Designing a minibinder against 30S ribosomal protein S23

The starting design is a helical minibinder of 71 residues that lays its first and third helices against a helical face of the target, 30S ribosomal protein S23.

Target sequence: MRRKHHDLRLWQESMILVREIYEATEKFPRDEVYSLTNQMRRAAISVPSNIAEGAGRMGPKEFLQFLSIARGSLSELDTQIILAKDLGYLNDTRNIQNRIERIFSLFGGLMNSLKGKVAN

Starting binder sequence: MSEEDLEKLEKAMKASVKMAEIWGGPEEEQEALKKAFKKAAEAFDEGDEEEEEEAIEKFFEAFDELVEALQ

Every verdict on binding here comes from a prediction, and the structures too are computed rather than measured.

Near the binder's N-terminus, M1 rests on target Y22, D5 forms a salt bridge with target R41, and K8 lies against target I45. Farther along helix 1, binder A12 meets target M15, K18 pairs with target E53, and I22 touches target A55. The indole of target W11 is surrounded by binder S16, M19 and W23, together with F63 from helix 3. That helix also sets F60 against target R19, and V67 and L70 against target L8. This design is the first running best, and all substitutions are made in the binder.

1. The first round pairs A12Y with S16R, which is expected to hurt. Both original side chains are small and face the target from helix 1, A12 at target M15 and S16 at target W11. The variant cannot be placed reliably, so its contacts are unknown. Crowding by the much larger tyrosine and arginine is a plausible cause, though their effects cannot be separated.

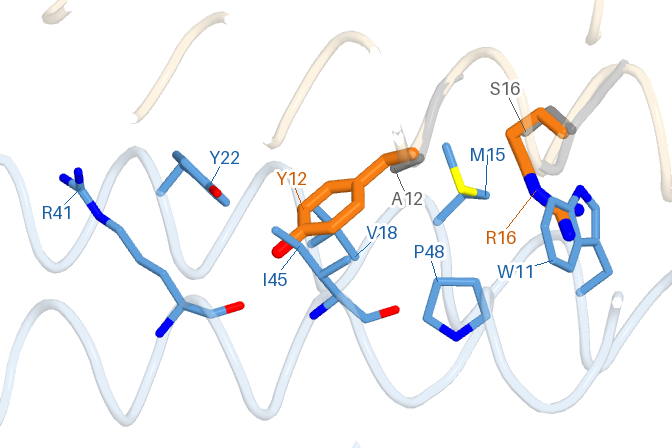
A12Y and S16R are laid onto the earlier design's pose near target W11, M15 and I45, with old side chains gray, new ones orange and target residues blue. Dashes in these pictures mark polar contacts in a single prediction; the text follows the consensus of the predictions, so the two can differ.

2. Together, M1V, K8T and M19V are expected to hurt. Binder M1 and K8 originally lean on target Y22 and I45, while M19 spans target W11, I51, A52 and A55. No dependable pose emerges for the variant. Each replacement is shorter and branched at the β-carbon, so lost reach may matter, as may poorer helix formation at positions 8 and 19.

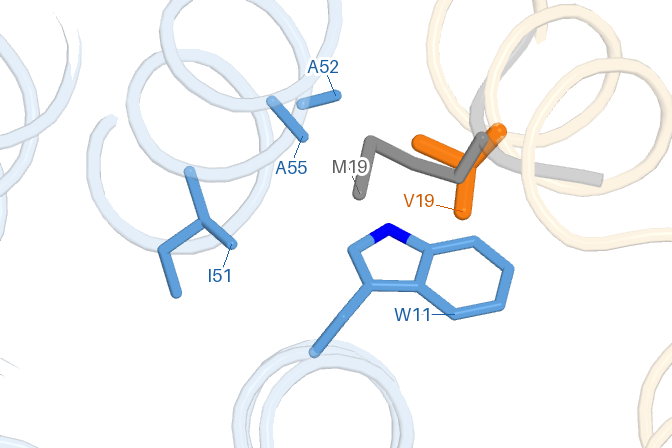
M19V is shown with target W11, I51, A52 and A55.

3. The single substitution A15D is expected to hurt. Binder A15 only grazes target W11 and A52, and the aspartate variant has no trustworthy placement. A likely explanation is that a carboxylate fits badly beside these nonpolar groups, where it would shed water without gaining a charged partner. Even a lightly contacting residue can be hard to replace.

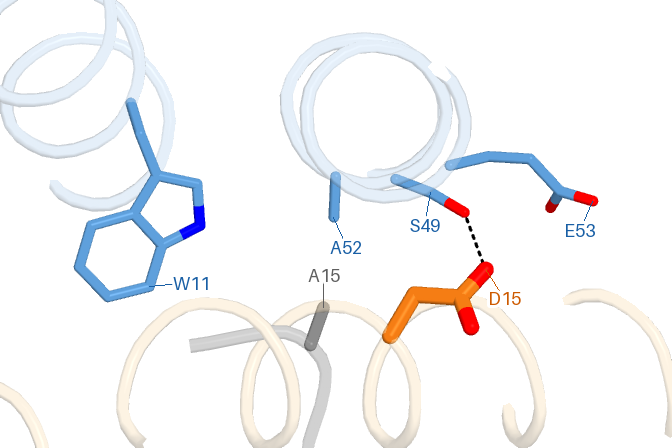
A15D appears beside target W11, S49, A52 and E53.

4. This round combines E4D and F63P, and the pair is expected to hurt. In the running best, binder E4 brushes target N38 and F63 lies against target W11 and Q12. The variant's position on the target is uncertain. Proline both removes the aromatic ring and interrupts helical hydrogen bonding, making it the natural suspect, but it is not tested alone. The starting design remains the running best.

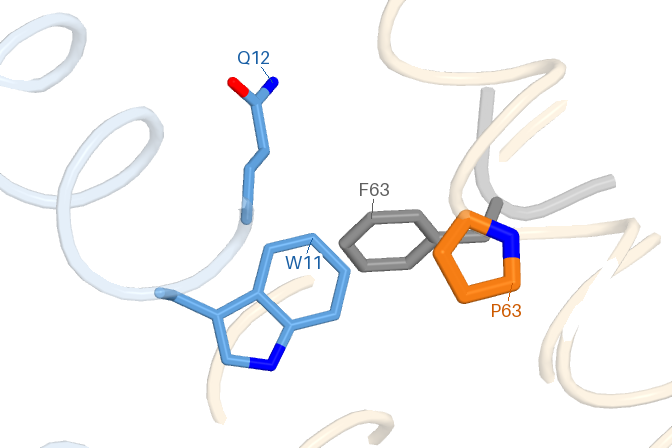
F63P is drawn with target W11 and Q12.

5. K8N, E57D and F60Y, made together, are expected to help. Binder N8 keeps the lysine's contact with target I45. Where E57 has no lasting partner, D57 forms a salt bridge with target R19. Y60 still lies against that arginine, and it also contacts target M15 and hydrogen-bonds to its backbone, a use for the hydroxyl that phenylalanine lacks. Better anchoring of helix 3 probably explains the gain, although the credit belongs to the set. All three substitutions are carried forward.

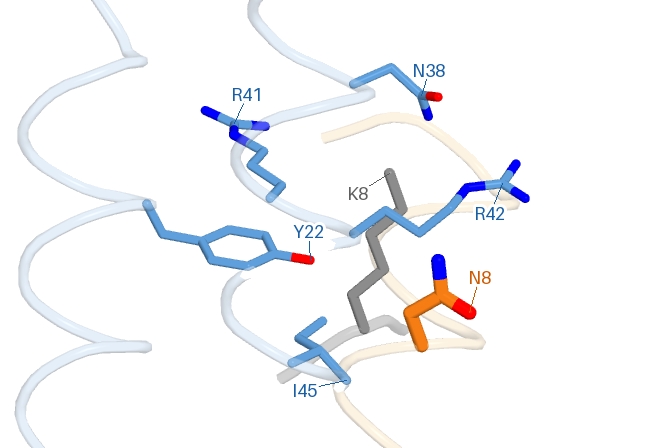
K8N is shown among target Y22, N38, R41, R42 and I45.

6. Introducing tyrosines through S16Y and W23Y is expected to hurt, and neither is kept. Beforehand, binder S16 touches target W11, and W23 covers target D7, L8 and W11. Afterward, no reliable pose is found. As in round 1, a large residue at position 16 may overfill the space, though the change at 23 could also contribute.

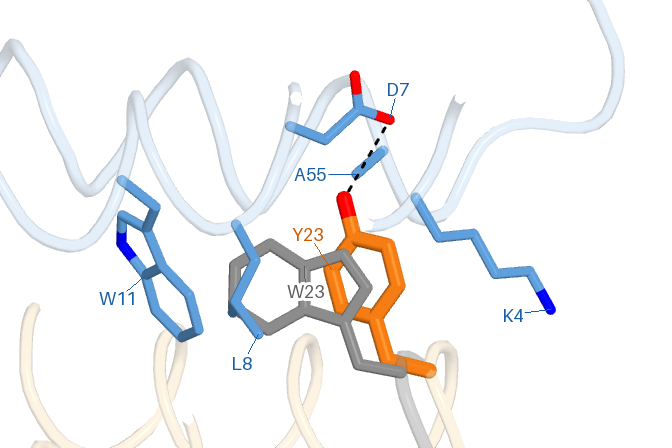
W23Y appears with target K4, D7, L8, W11 and A55.

7. On its own, W23L is expected to help greatly. The leucine retains contact with target L8 and W11 and touches target K4 in place of D7. Binder L66, on helix 3, now reaches target W11 as well. This suggests that a smaller hydrophobic side chain lets both helices settle more closely around the target's indole. L23 joins the running best.

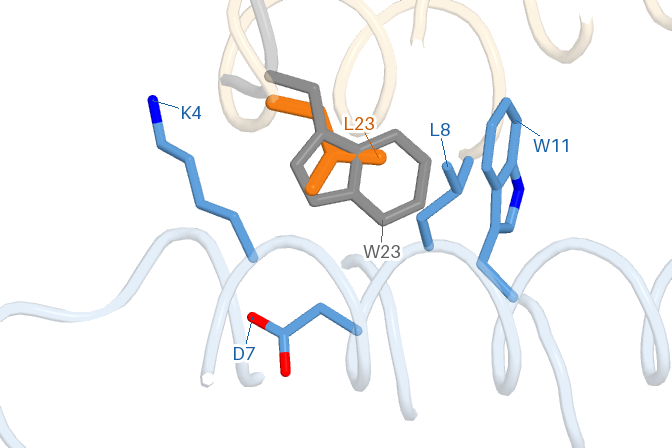
W23L is drawn beside target K4, D7, L8 and W11.

8. The pair L9I and I22M is expected to hurt badly. Binder L9 makes only glancing contact with target V18, Y22 and I45, whereas I9 presses on Y22. Binder M22 keeps the isoleucine's contact with target A55 and adds G56. However, the backbone of binder D5 loses its hydrogen bond to target Y22. The added contacts may come at the cost of how helix 1 is seated, and both substitutions are dropped.

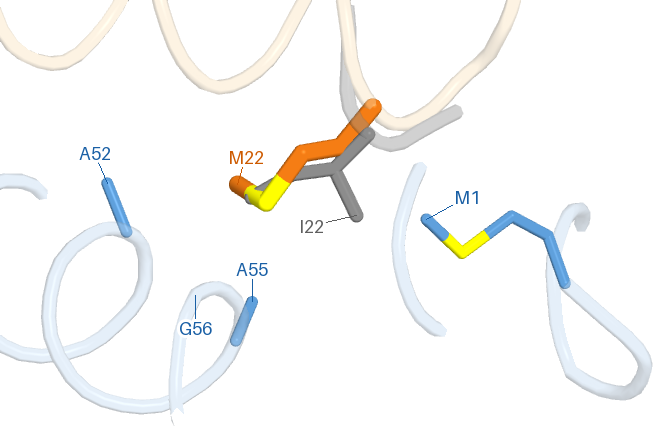
I22M is shown with target M1, A52, A55 and G56.

9. Near the N-terminus, S2N and D5S are expected to help by a large margin. Binder S2 has no stable contact, but N2 rests on target V33. S5 trades the aspartate's salt bridge with target R41 for hydrogen bonds to target N38 and R41, preserving both its packing and its backbone hydrogen bond with target Y22. Binder A12 also gains contact with target I45. A compact hydroxyl may suit this polar patch better than a charge, although neither substitution is isolated. Both enter the running best.

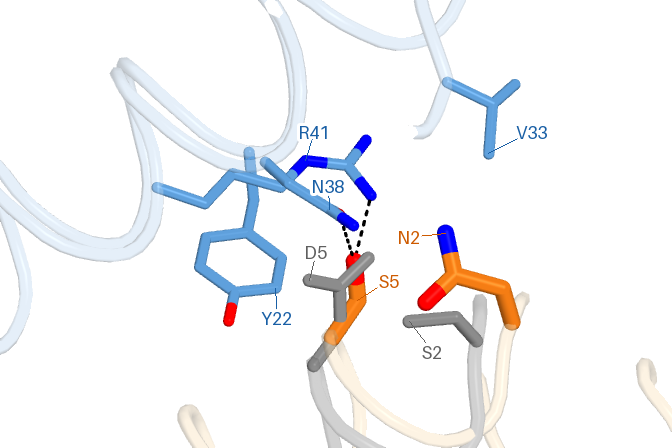
D5S and S2N appear with target Y22, V33, N38 and R41.

10. E3K, S16A and D64E are expected to make little difference as a group. Binder positions 3 and 64 have no persistent target contact before or after. A16 touches target W11 and M15 just as the serine does, which suggests that small size matters more here than the hydroxyl. A new contact between binder A15 and target S49 brings no evident benefit, and the running best stands.

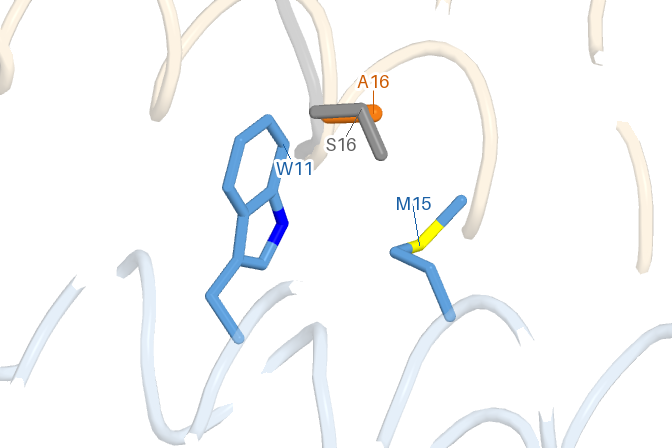
S16A is drawn next to target W11 and M15.

11. The charge reversal K14E is expected neither to help nor to hurt. Although position 14 lies on the binder's first helix, neither side chain engages the target steadily, which probably explains the tolerance. K14 is retained.

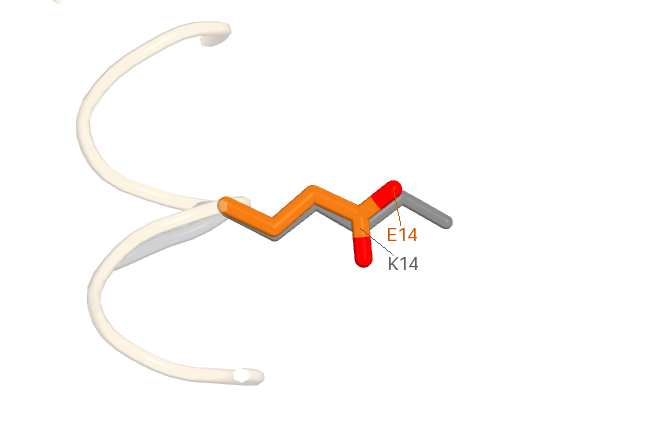
K14E is shown with no target residue near enough to draw.

12. Combining N2S, N8L and F63H is expected to hurt severely. Binder position 2 gives up target V33 and merely skims N38. Binder L8 keeps the contact with target I45 and adds R42. On helix 3, the phenylalanine touches target W11, Q12 and M15, but the smaller, more polar histidine retains only M15. The losses at positions 2 and 63 plausibly outweigh any gain at 8, and the variant is set aside.

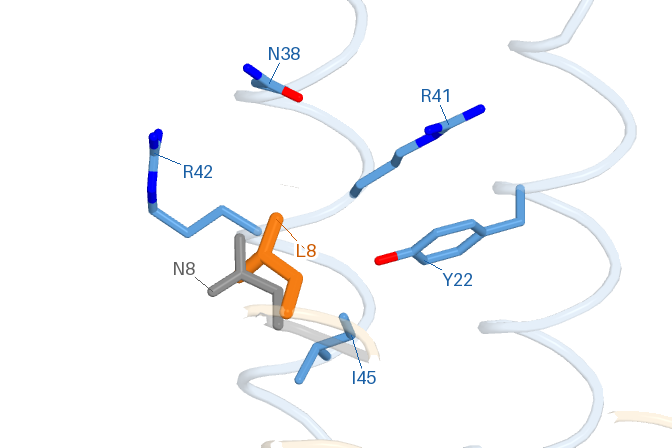
N8L appears among target Y22, N38, R41, R42 and I45.

13. A12W, Y60E and L70M together are expected to hurt greatly. Binder W12 reaches target M15, V18 and P48 in place of the alanine's I45, while binder N2 loses target V33 and S5 loses its hold on target Y22. E60 forfeits the tyrosine's packing and hydrogen bond with target M15 and scarcely reaches R19, despite their opposite charges. M70 meets target L8 as the leucine does. The tryptophan may wedge helix 1 out of position while the glutamate loosens helix 3. None is kept.

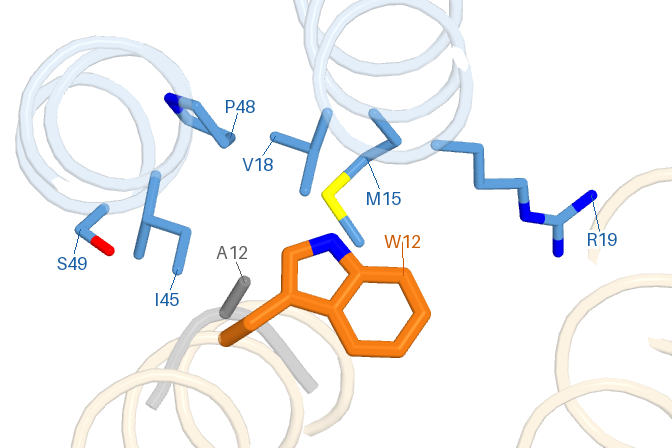
A12W is drawn with target M15, V18, R19, I45, P48 and S49.

14. Made alone, S16N is expected to hurt substantially. The asparagine keeps the serine's contacts with target W11 and M15 and adds a hydrogen bond to W11. Binder L9 also gains target I45, and D64 pairs with target R19. Yet the N-terminal region suffers: binder N2 leaves target V33, E4 loses its hydrogen bond to target N38, and the S5 backbone loses its bond to target Y22. Modest extra bulk at position 16 seems to shift the helix enough to break distant contacts. Serine stays.

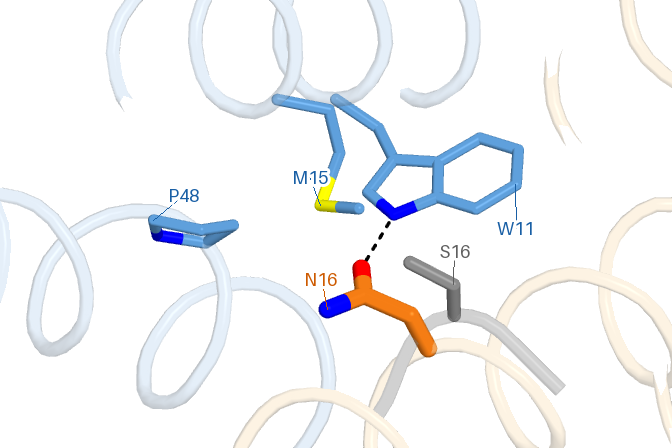
S16N is shown beside target W11, M15 and P48.

15. The set K11F, I22S and L70S is expected to hurt sharply. In the running best, binder K11 lightly touches target S49, I22 covers target A55 and G56, and L70 rests on target L8. The variant cannot be positioned with confidence and is discarded. The serines remove nonpolar surface from both contacting helices, a reasonable explanation, although the phenylalanine may share the blame.

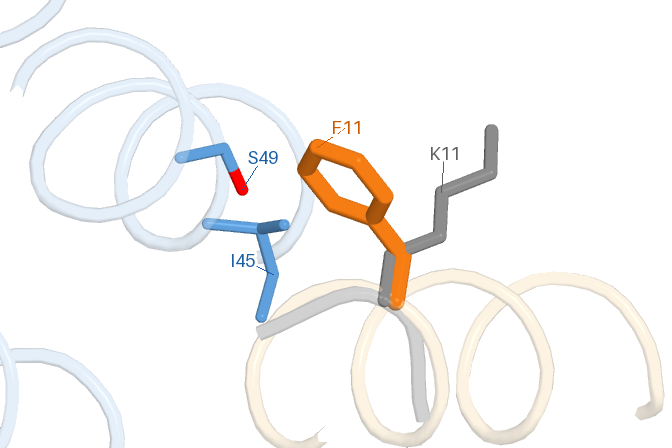
K11F is laid onto the earlier design's pose near target I45 and S49.

16. D48T with E65K is expected to leave binding about the same. Neither binder position, one in a loop and the other on helix 3, holds a regular target contact in either design. Binder L23 loses its contact with target K4 at little apparent cost. The running best is unchanged.

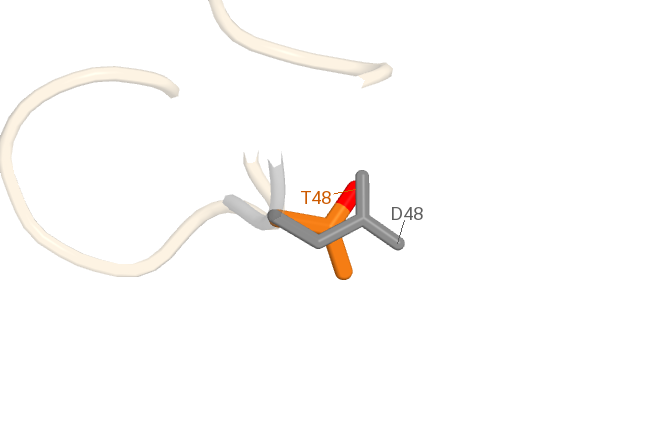
D48T appears with no target residue close enough to include.

The best design overall comes from round 9. It carries S2N, D5S, K8N, W23L, E57D and F60Y, has a confidently modelled interface, and is predicted to bind far better than the starting design.

Final binder sequence: MNEESLENLEKAMKASVKMAEILGGPEEEQEALKKAFKKAAEAFDEGDEEEEEEAIDKFYEAFDELVEALQ

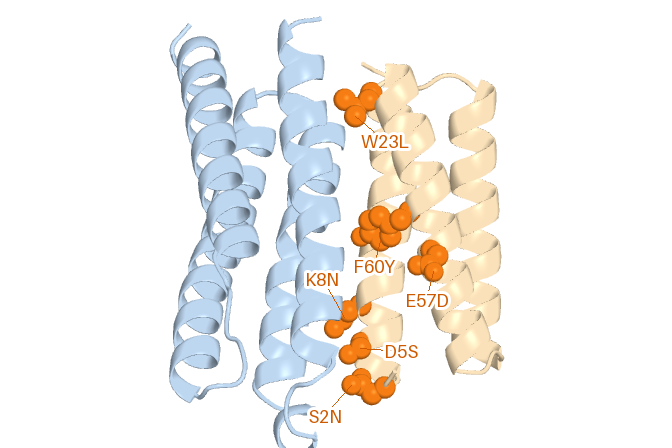
The whole final complex shows the target in pale blue and the binder in pale orange, with side chains that differ from the start as orange spheres.

Against this target, the predictions favor a close hydrophobic fit around target L8, W11 and M15, supplied by binder M19, L23, F59, F63, L66, V67 and L70, with I22 covering target A55 and G56. The clearest single preference is for leucine over tryptophan at binder position 23. Small residues are favored where helix 1 faces the target: alanine at 12 and 15, and serine or alanine at 16.

Around that core, the predictions favor polar anchors, though the evidence comes from grouped substitutions. Binder N2 meets target V33, while S5 hydrogen-bonds to target Y22, N38 and R41. On helix 3, binder D57 pairs with target R19, and Y60 offers both a ring for packing and a hydroxyl for the backbone of target M15. Charge changes appear tolerated at binder positions 3, 14, 48 and 65.

The predictions disfavor aspartate at binder position 15 and asparagine at 16. Less directly, they argue against bulky residues at 12 or 16, losing the rings of Y60 and F63, and trimming the hydrophobic side chains at 19, 22 and 70. They also disfavor variants that gain local contacts while losing the hydrogen bond between the backbone of binder position 5 and target Y22.